The target is Dynactin subunit 6 from Pezizales.

Target sequence: MPPKPRPSEAVAKPPTVLASTVVIAETASLTGTFPIKIGANTVIHPRAKLASAHGPITIGEHCIICERTQICPPDAEGLIIGDGVVVEVNSVVEGSVVGAGSVVEVGLNCKLGPLTKVLEGEVVEDNTVIFGSGQRRIDASGTADARRRLLERHIESLRVLIPSNPSKFIN

Starting minibinder: LNFDEAEVERVLAEAHRLGESDAEAAGRLFKALLEMNGGPDVSDEEQKQLIAEARRRVREFRERNA

In silico complex, binder last:
């Protein structure tokens, strides 16, 4: 019986660019064949899944991607998440399985509450908060600075709280 | 430092219901504790104390609910 190769050593990782300040948990999952790019100071929690099987993923700076989220673009146009976005626990960000050429985009400074689904062709405009059973509101510009400063403190806490292993995800 | 104990318990219960790991639950509680105590304007030393407090309370909550 031949020795079984270790699957993680045999499986090609997606082409991945992580900014030097990214916090990414060892138990996060980056899979697929298209590029994944993650901006400075972004935090990827344990068990978050970024799957680039069908298209590229770009995540901006100062984002928080929470546990058991799924970020899965449906086609080669891919998925863009802007700066300062929080994707809460169990949310799904994906485009359509149908309707080739659709782009899924989450704009700047958005907060996607727990169990949120962003679907085909959906554009979440800047400063959107999705909450409750899918209700949306636009945060007033007067609160943006306070939200940004709180987000930065939250990210710094997660840098302390999450054991990070970026080298696992880069060749 | 002042802690609204009812709100602390609510945050911990919500983290538990959502199935969050200790790290995510501590981060969630830290943000709540920060808001109770001056928001983003706390000192770096106060931030360290609040992170430690959040960690401790998450652990204690998990032990009570084990």
């Amino acid at each position: 019986m031949p020795p079984k190769p270790r699957p993680s050593e045999a499986v090609a990782k997606p082409p991945t660019v992580l900014a030097s300040t990214v916090v990414i948990a060892e138990t996060a999952s980056l899979t697929g064949t298209f590029p994944i790019k993650i901006g400075a100071n972004t935090v990827i929690h344990p068990r978050a899944k970024l799957a680039s099987a069908h298209g590229p993923i770009t995540i901006g700076e100062h984002c928080i991607i929470c546990e058991r989220t799924q970020i899965c673009p449906p086609d080669a146009e891919g998925l863009i998440i802007g700066d300062g976005v929080v994707v809460e626990v169990n949310s799904v960000v994906e485009g359509s399985v149908v309707g080739a050429g659709s782009v899924v985009e989450v704009g700047l400074n958005c907060k996607l509450g727990p169990l949120t689904k962003v679907l085909e062709g959906e554009v979440v405009e800047d400063n959107t908060v999705i909450f409750g059973s899918g209700q949306r509101r636009i945060d007033a510009s007067g609160t943006a600075d306070a939200r940004r400063r709180l987000l930065e403190r939250h990210i710094e806490s997660l840098r302390v709280l999450i054991p990070s292993n970026p080298s696992k995800f880069i060749n | 430092l002042n802690f609204d104990e009812a709100e602390v318990e609510r945050v911990l219960a919500e983290a538990h219901r959502l199935g969050e790991s200790d790290a995510e639950a501590a981060g969630r509680l830290f943000k709540a504790l920060l808001e109770m105590n001056g928001g983003p304007d706390v000192s770096d030393e106060e931030q360290k104390q609040l992170i430690a407090e959040a960690r401790r309370r998450v652990r204690e909550f998990r032990e009570r609910n084990a």

All structures and outcomes here are computed predictions, untested by experiment.

The first round puts isoleucine in place of the binder's Val42, a loop residue whose backbone hydrogen-bonds to the target's Arg153. The replacement is predicted to be harmless. Ile42 keeps the bond, which needs no particular side chain. The starting sequence remains the working design.

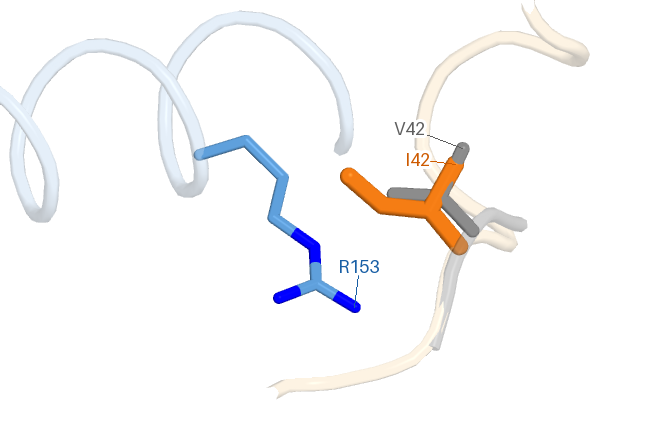
Isoleucine in place of Val42 beside Arg153, with the old side chain gray, the new one orange and target residues blue. Each close-up shows one of several predicted models, with close polar atoms joined by dashes; the discussion ignores those that don't recur across predictions.

Next the binder takes histidine in place of Gly27, asparagine in place of Pro40 and aspartate in place of Val42. Gly27, in helix 2, grazes the target's His154, Ser157, Leu158 and Leu161. In the loop, Pro40 rests on target Arg149 and Leu150 and, like Val42, bonds to Arg153 through its backbone. The set is predicted to destabilize the complex severely, leaving no reliable pose. Histidine may not fit where glycine faces the target helix, though any of the three could be responsible.

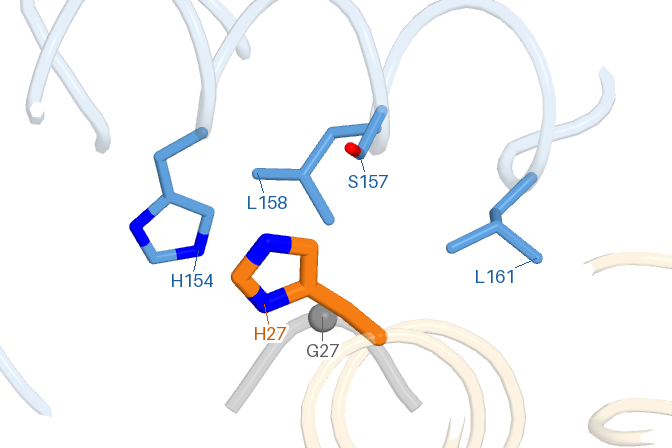
Histidine in place of Gly27, with target His154, Ser157, Leu158 and Leu161.

Round three tries glutamate in place of Arg28, asparagine in place of Gln47 and glutamate in place of Arg55. From helix 2, Arg28 forms a salt bridge with target Glu88. In helix 3, Gln47 lies against target Arg153 and hydrogen-bonds to it, while Arg55 brushes target Val160 and Leu161. The modelled interaction gets much weaker, and the binder cannot be placed with confidence. Facing Glu88 with another acid is a plausible cause, but is not tested separately.

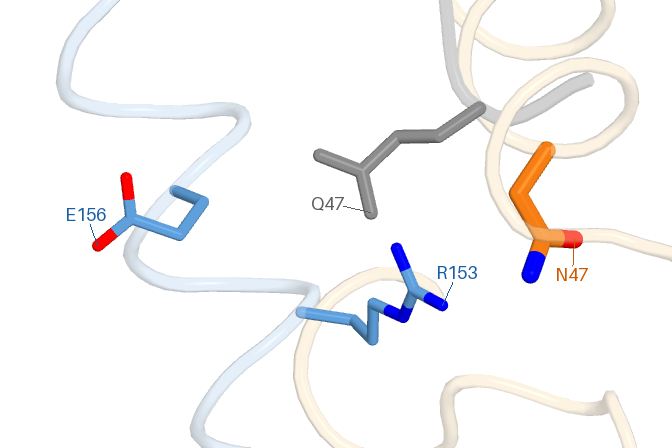
Asparagine in place of Gln47, overlaid on the earlier pose near target Arg153 and Glu156.

With phenylalanine in place of Gln47, the binder again varies that hydrogen-bond partner of Arg153. Predicted binding is essentially unchanged. The ring lies against target Arg153, Glu156 and Ser157, but the hydrogen bond goes, as do the binder's Asp44 salt bridge to Arg153 and its Ile51 contact with Leu161. Gains and losses probably cancel, and the working design stands.

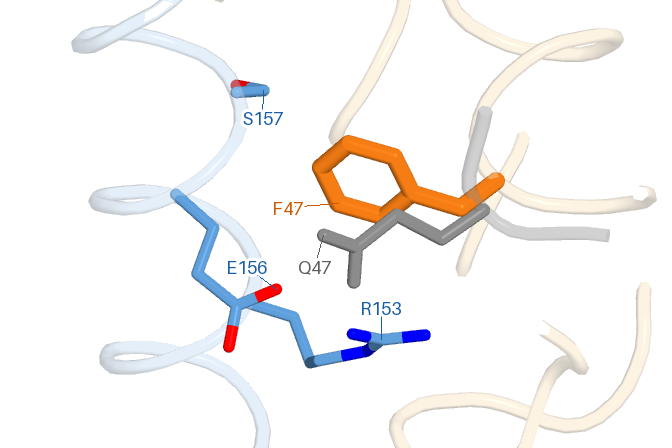
Phenylalanine in place of Gln47, with target Arg153, Glu156 and Ser157.

Round five places alanine in place of Glu20, a binder loop residue that touches target Val89 and sits near the like-charged Glu88. This is predicted to neither improve nor impair binding. Ala20 only skims target Glu67, and binder Glu24 loses its hydrogen bond to that residue's backbone. Lost contacts may offset any relief from repulsion.

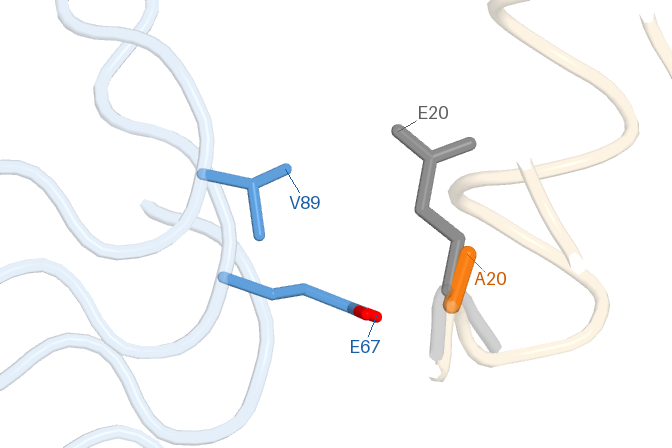
Alanine in place of Glu20, with target Glu67 and Val89.

Isoleucine in place of Arg55 follows, where the binder only lightly meets target Val160 and Leu161. The modelled interaction holds steady. Ile55 settles against Leu161 while binder Ile51 loses contact with it, so one hydrophobic contact seems simply to succeed another.

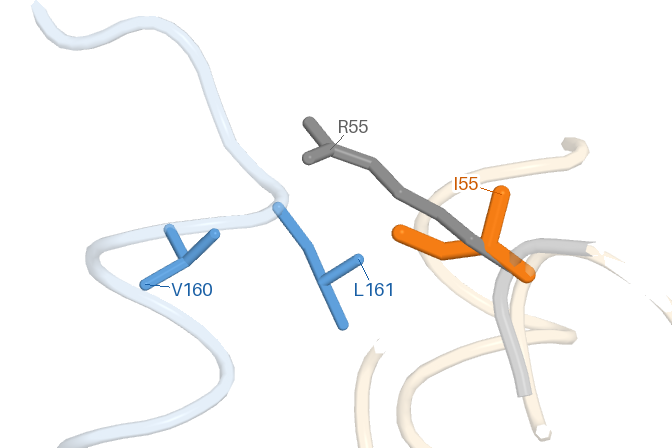
Isoleucine in place of Arg55, with target Val160 and Leu161.

The seventh round has phenylalanine in place of Gly19, whose backbone hydrogen-bonds from the binder's first loop to target Arg68. It is predicted to be very harmful, and no dependable pose emerges. The loop may need glycine's unusual backbone angles, or lack room for a ring.

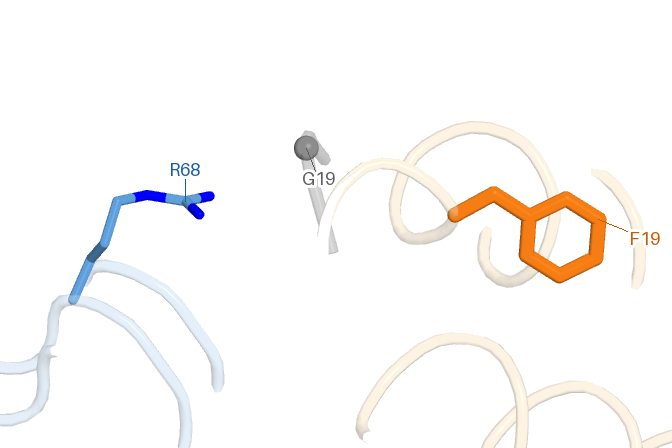
Phenylalanine in place of Gly19, overlaid on the earlier pose beside target Arg68.

Next door, in helix 1, comes alanine in place of Leu18. The leucine leans on target Pro114, and its backbone bonds to Arg68. The replacement is predicted to weaken binding. Ala18 retains the backbone bond but no longer reaches Pro114, suggesting that the larger hydrophobic side chain contributes in its own right.

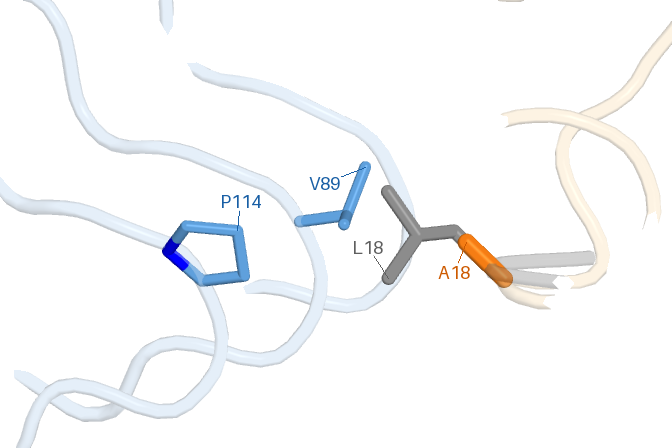
Alanine in place of Leu18, with target Val89 and Pro114.

Round nine combines arginine in place of Ser21, valine in place of Ala23 and tyrosine in place of Phe30. The loop serine hydrogen-bonds to target Glu67 through both backbone and side chain. In helix 2, Ala23 touches target Leu161, and Phe30 covers Arg153 and Ser157. Together the replacements are predicted to impair binding drastically, with no credible arrangement of the two chains. All three add bulk, so crowding is possible, but none can be singled out.

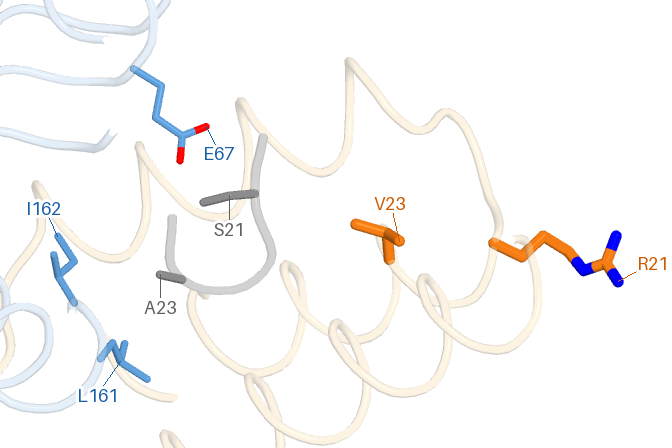
Arginine in place of Ser21 and valine in place of Ala23, overlaid on the earlier pose with target Glu67, Leu161 and Ile162.

The binder then receives valine in place of Ala26, aspartate in place of Glu35 and methionine in place of Arg55. In helix 2, Ala26 contacts target Leu161 and Glu35 contacts Leu150, while Arg55 lies at the edge of Val160 and Leu161. The modelled interaction becomes far weaker. Val26 and Met55 both meet Leu161, binder Ile51 loses it, and the shorter Asp35 hardly reaches Leu150. These modest shifts do not explain so large a drop.

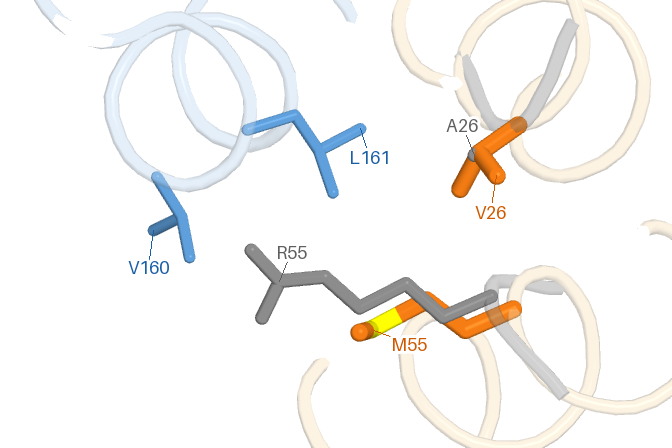
Methionine in place of Arg55 and valine in place of Ala26, with target Val160 and Leu161.

Round eleven introduces leucine in place of Lys31, a helix 2 residue that lies against target His154 and near the positive charge of target Lys111. This is predicted to stabilize the complex. Leu31 keeps the His154 contact and adds Leu150, so the gain likely comes from exchanging repulsion for hydrophobic packing. This variant becomes the working design.

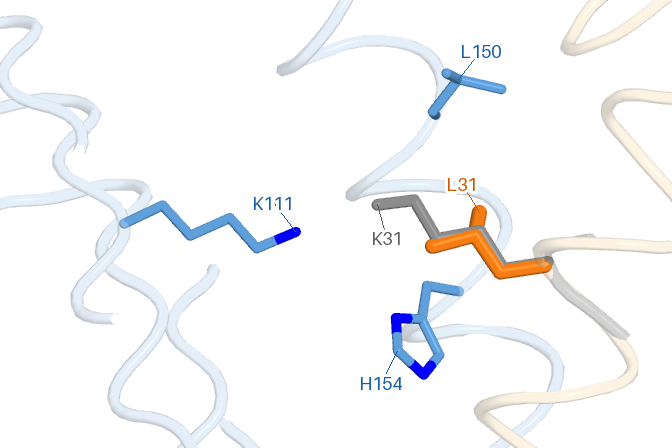
Leucine in place of Lys31, with target Lys111, Leu150 and His154.

On that background come serine in place of Glu24, isoleucine in place of Val42 and phenylalanine in place of Gln47. Glu24, in helix 2, touches target His45, Cys66, Glu67 and Val89 and bonds to the Glu67 backbone, but holds its charge near Glu67 and Glu88. Val42 has its backbone bond to target Arg153, and Gln47 now hydrogen-bonds to Arg153 and Glu156. The combination is predicted to strengthen binding.

Ser24 hydrogen-bonds to His45 and Glu67, Ile42 preserves the backbone bond, and Phe47 rests on Glu156 and Ser157. Elsewhere in the binder, Ala23 shifts from target Leu161 to Ile162, Arg55 bonds to the backbone of target Val160, and Asp44 loses its salt bridge. A neutral hydrogen-bond donor should suit the acidic patch, and the other two replacements made little difference singly, which points toward serine without isolating it. All three enter the working design.

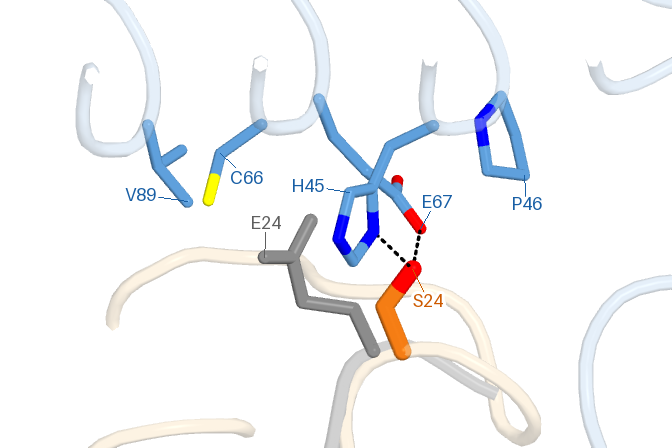
Serine in place of Glu24, with target His45, Pro46, Cys66, Glu67 and Val89.

Round thirteen tests arginine in place of Pro40, the binder loop residue against target Arg149 and Leu150 whose backbone bonds to Arg153. It is predicted to be harmless, though no improvement. Arg40 finds no lasting partner, and binder Arg55 loses its bond to Val160. Perhaps in compensation, binder Ala23 regains Leu161 and Phe47 reaches Val160. Proline stays.

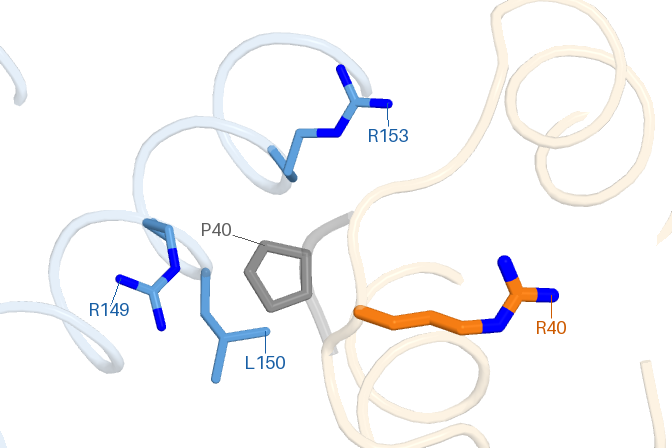
Arginine in place of Pro40, with target Arg149, Leu150 and Arg153.

The next variant carries tyrosine in place of Ser21, leucine in place of Gly27 and glutamate in place of Phe47. Ser21 hydrogen-bonds to target Glu67, the Gly27 backbone now bonds to target His154, and Phe47 lies over target Glu156 and Ser157. The trio is predicted to weaken binding sharply and yields no trustworthy pose. Bulk at 21 or 27 would fit the earlier rounds that enlarged them, but an acid near Glu156 could also be at fault.

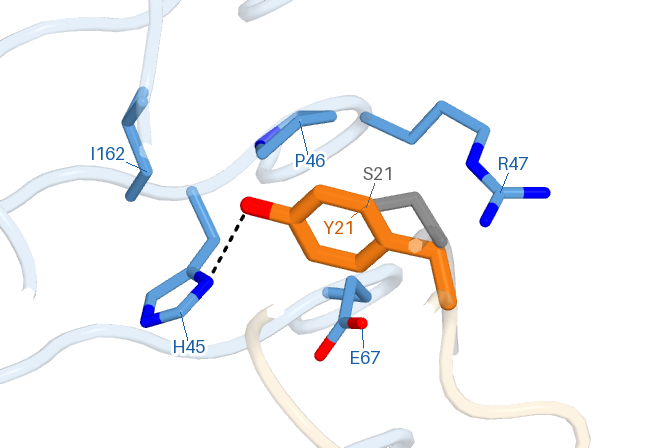
Tyrosine in place of Ser21, with target His45, Pro46, Arg47, Glu67 and Ile162.

In binder helix 1, round fifteen sets arginine in place of His16, which has no persistent contact with the target. Predicted binding stays about level. Arg16 makes no such contact either, presumably because the position lies outside the interface, and it is not kept.

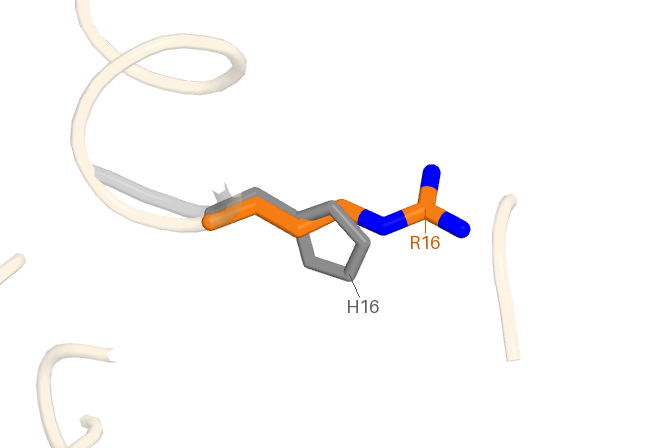
Arginine in place of His16, with no target residue near enough to draw.

Round sixteen uses valine in place of Ile42, glutamate in place of Asp44 and tyrosine in place of Phe47. Ile42 bonds to target Arg153 through its backbone, Asp44 in helix 3 has no stable partner, and Phe47 sits on target Glu156 and Ser157. The modelled interaction is neither stronger nor weaker. Val42 keeps the bond, Glu44 forms a salt bridge with Arg153, and binder Ile51 reaches Val160. Tyr47 lies against Arg153 and Glu156 and hydrogen-bonds to the backbone of Glu156 and Ser157. The new polar contacts may only repay the cost of displacing water.

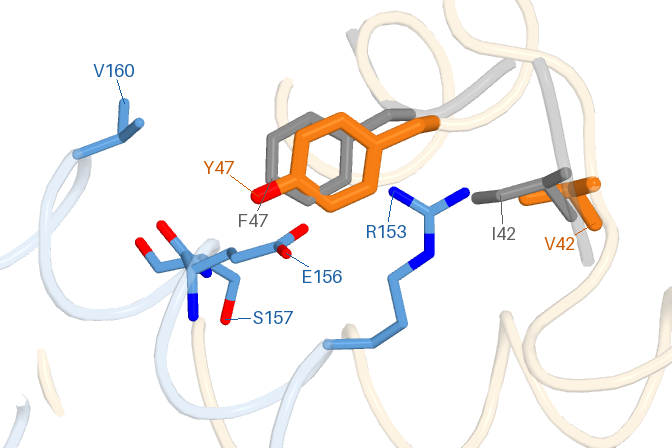
Tyrosine in place of Phe47 and valine in place of Ile42, with target Arg153, Glu156, Ser157 and Val160.

The best design is therefore that of round twelve, carrying Ser24, Leu31, Ile42 and Phe47. Its interface is modelled confidently, and it is predicted to bind far better than the starting minibinder.

Final sequence: LNFDEAEVERVLAEAHRLGESDASAAGRLFLALLEMNGGPDISDEEFKQLIAEARRRVREFRERNA

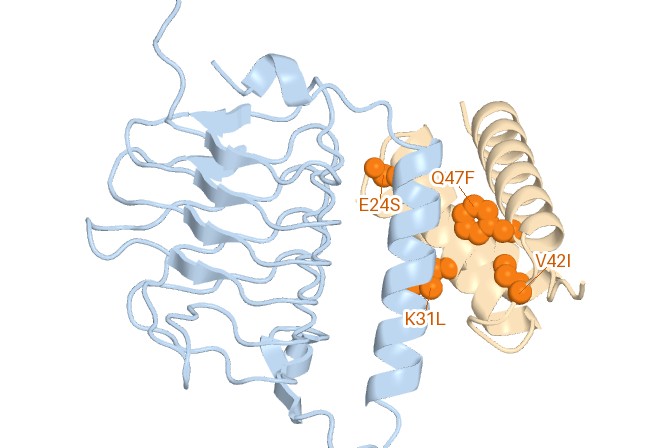
The final complex, with the target pale blue, the binder pale orange and side chains that differ from the start as orange spheres.

Against the target's loops, the predictions favor a sizeable hydrophobic residue at binder position 18 for Pro114 and glycine at 19, both with backbone bonds to Arg68. The best design meets target Glu67 with small, neutral serines at 21 and 24, and Glu88 with the positive Arg28, although none of these three is tested alone.

Along the target helix, the predictions favor leucine over lysine at binder position 31, against Leu150 and His154. Binder Phe30, Leu34 and Ile51 supply further hydrophobic packing, with small residues at 23, 26 and 27, while Asp41 pairs with target Arg149. Binder positions 16, 20, 40, 42, 47 and 55 each tolerate at least one alternative, and the added polar contacts from 44 and 47 bring no predicted gain.

The clearest things to avoid are a bulky ring at binder position 19, a trimmed side chain at 18 and a positive charge at 31, near target Lys111. Enlarging 21, 23, 26 or 27, or placing an acid at 28 or 47, also looks risky, though that evidence comes only from combined replacements.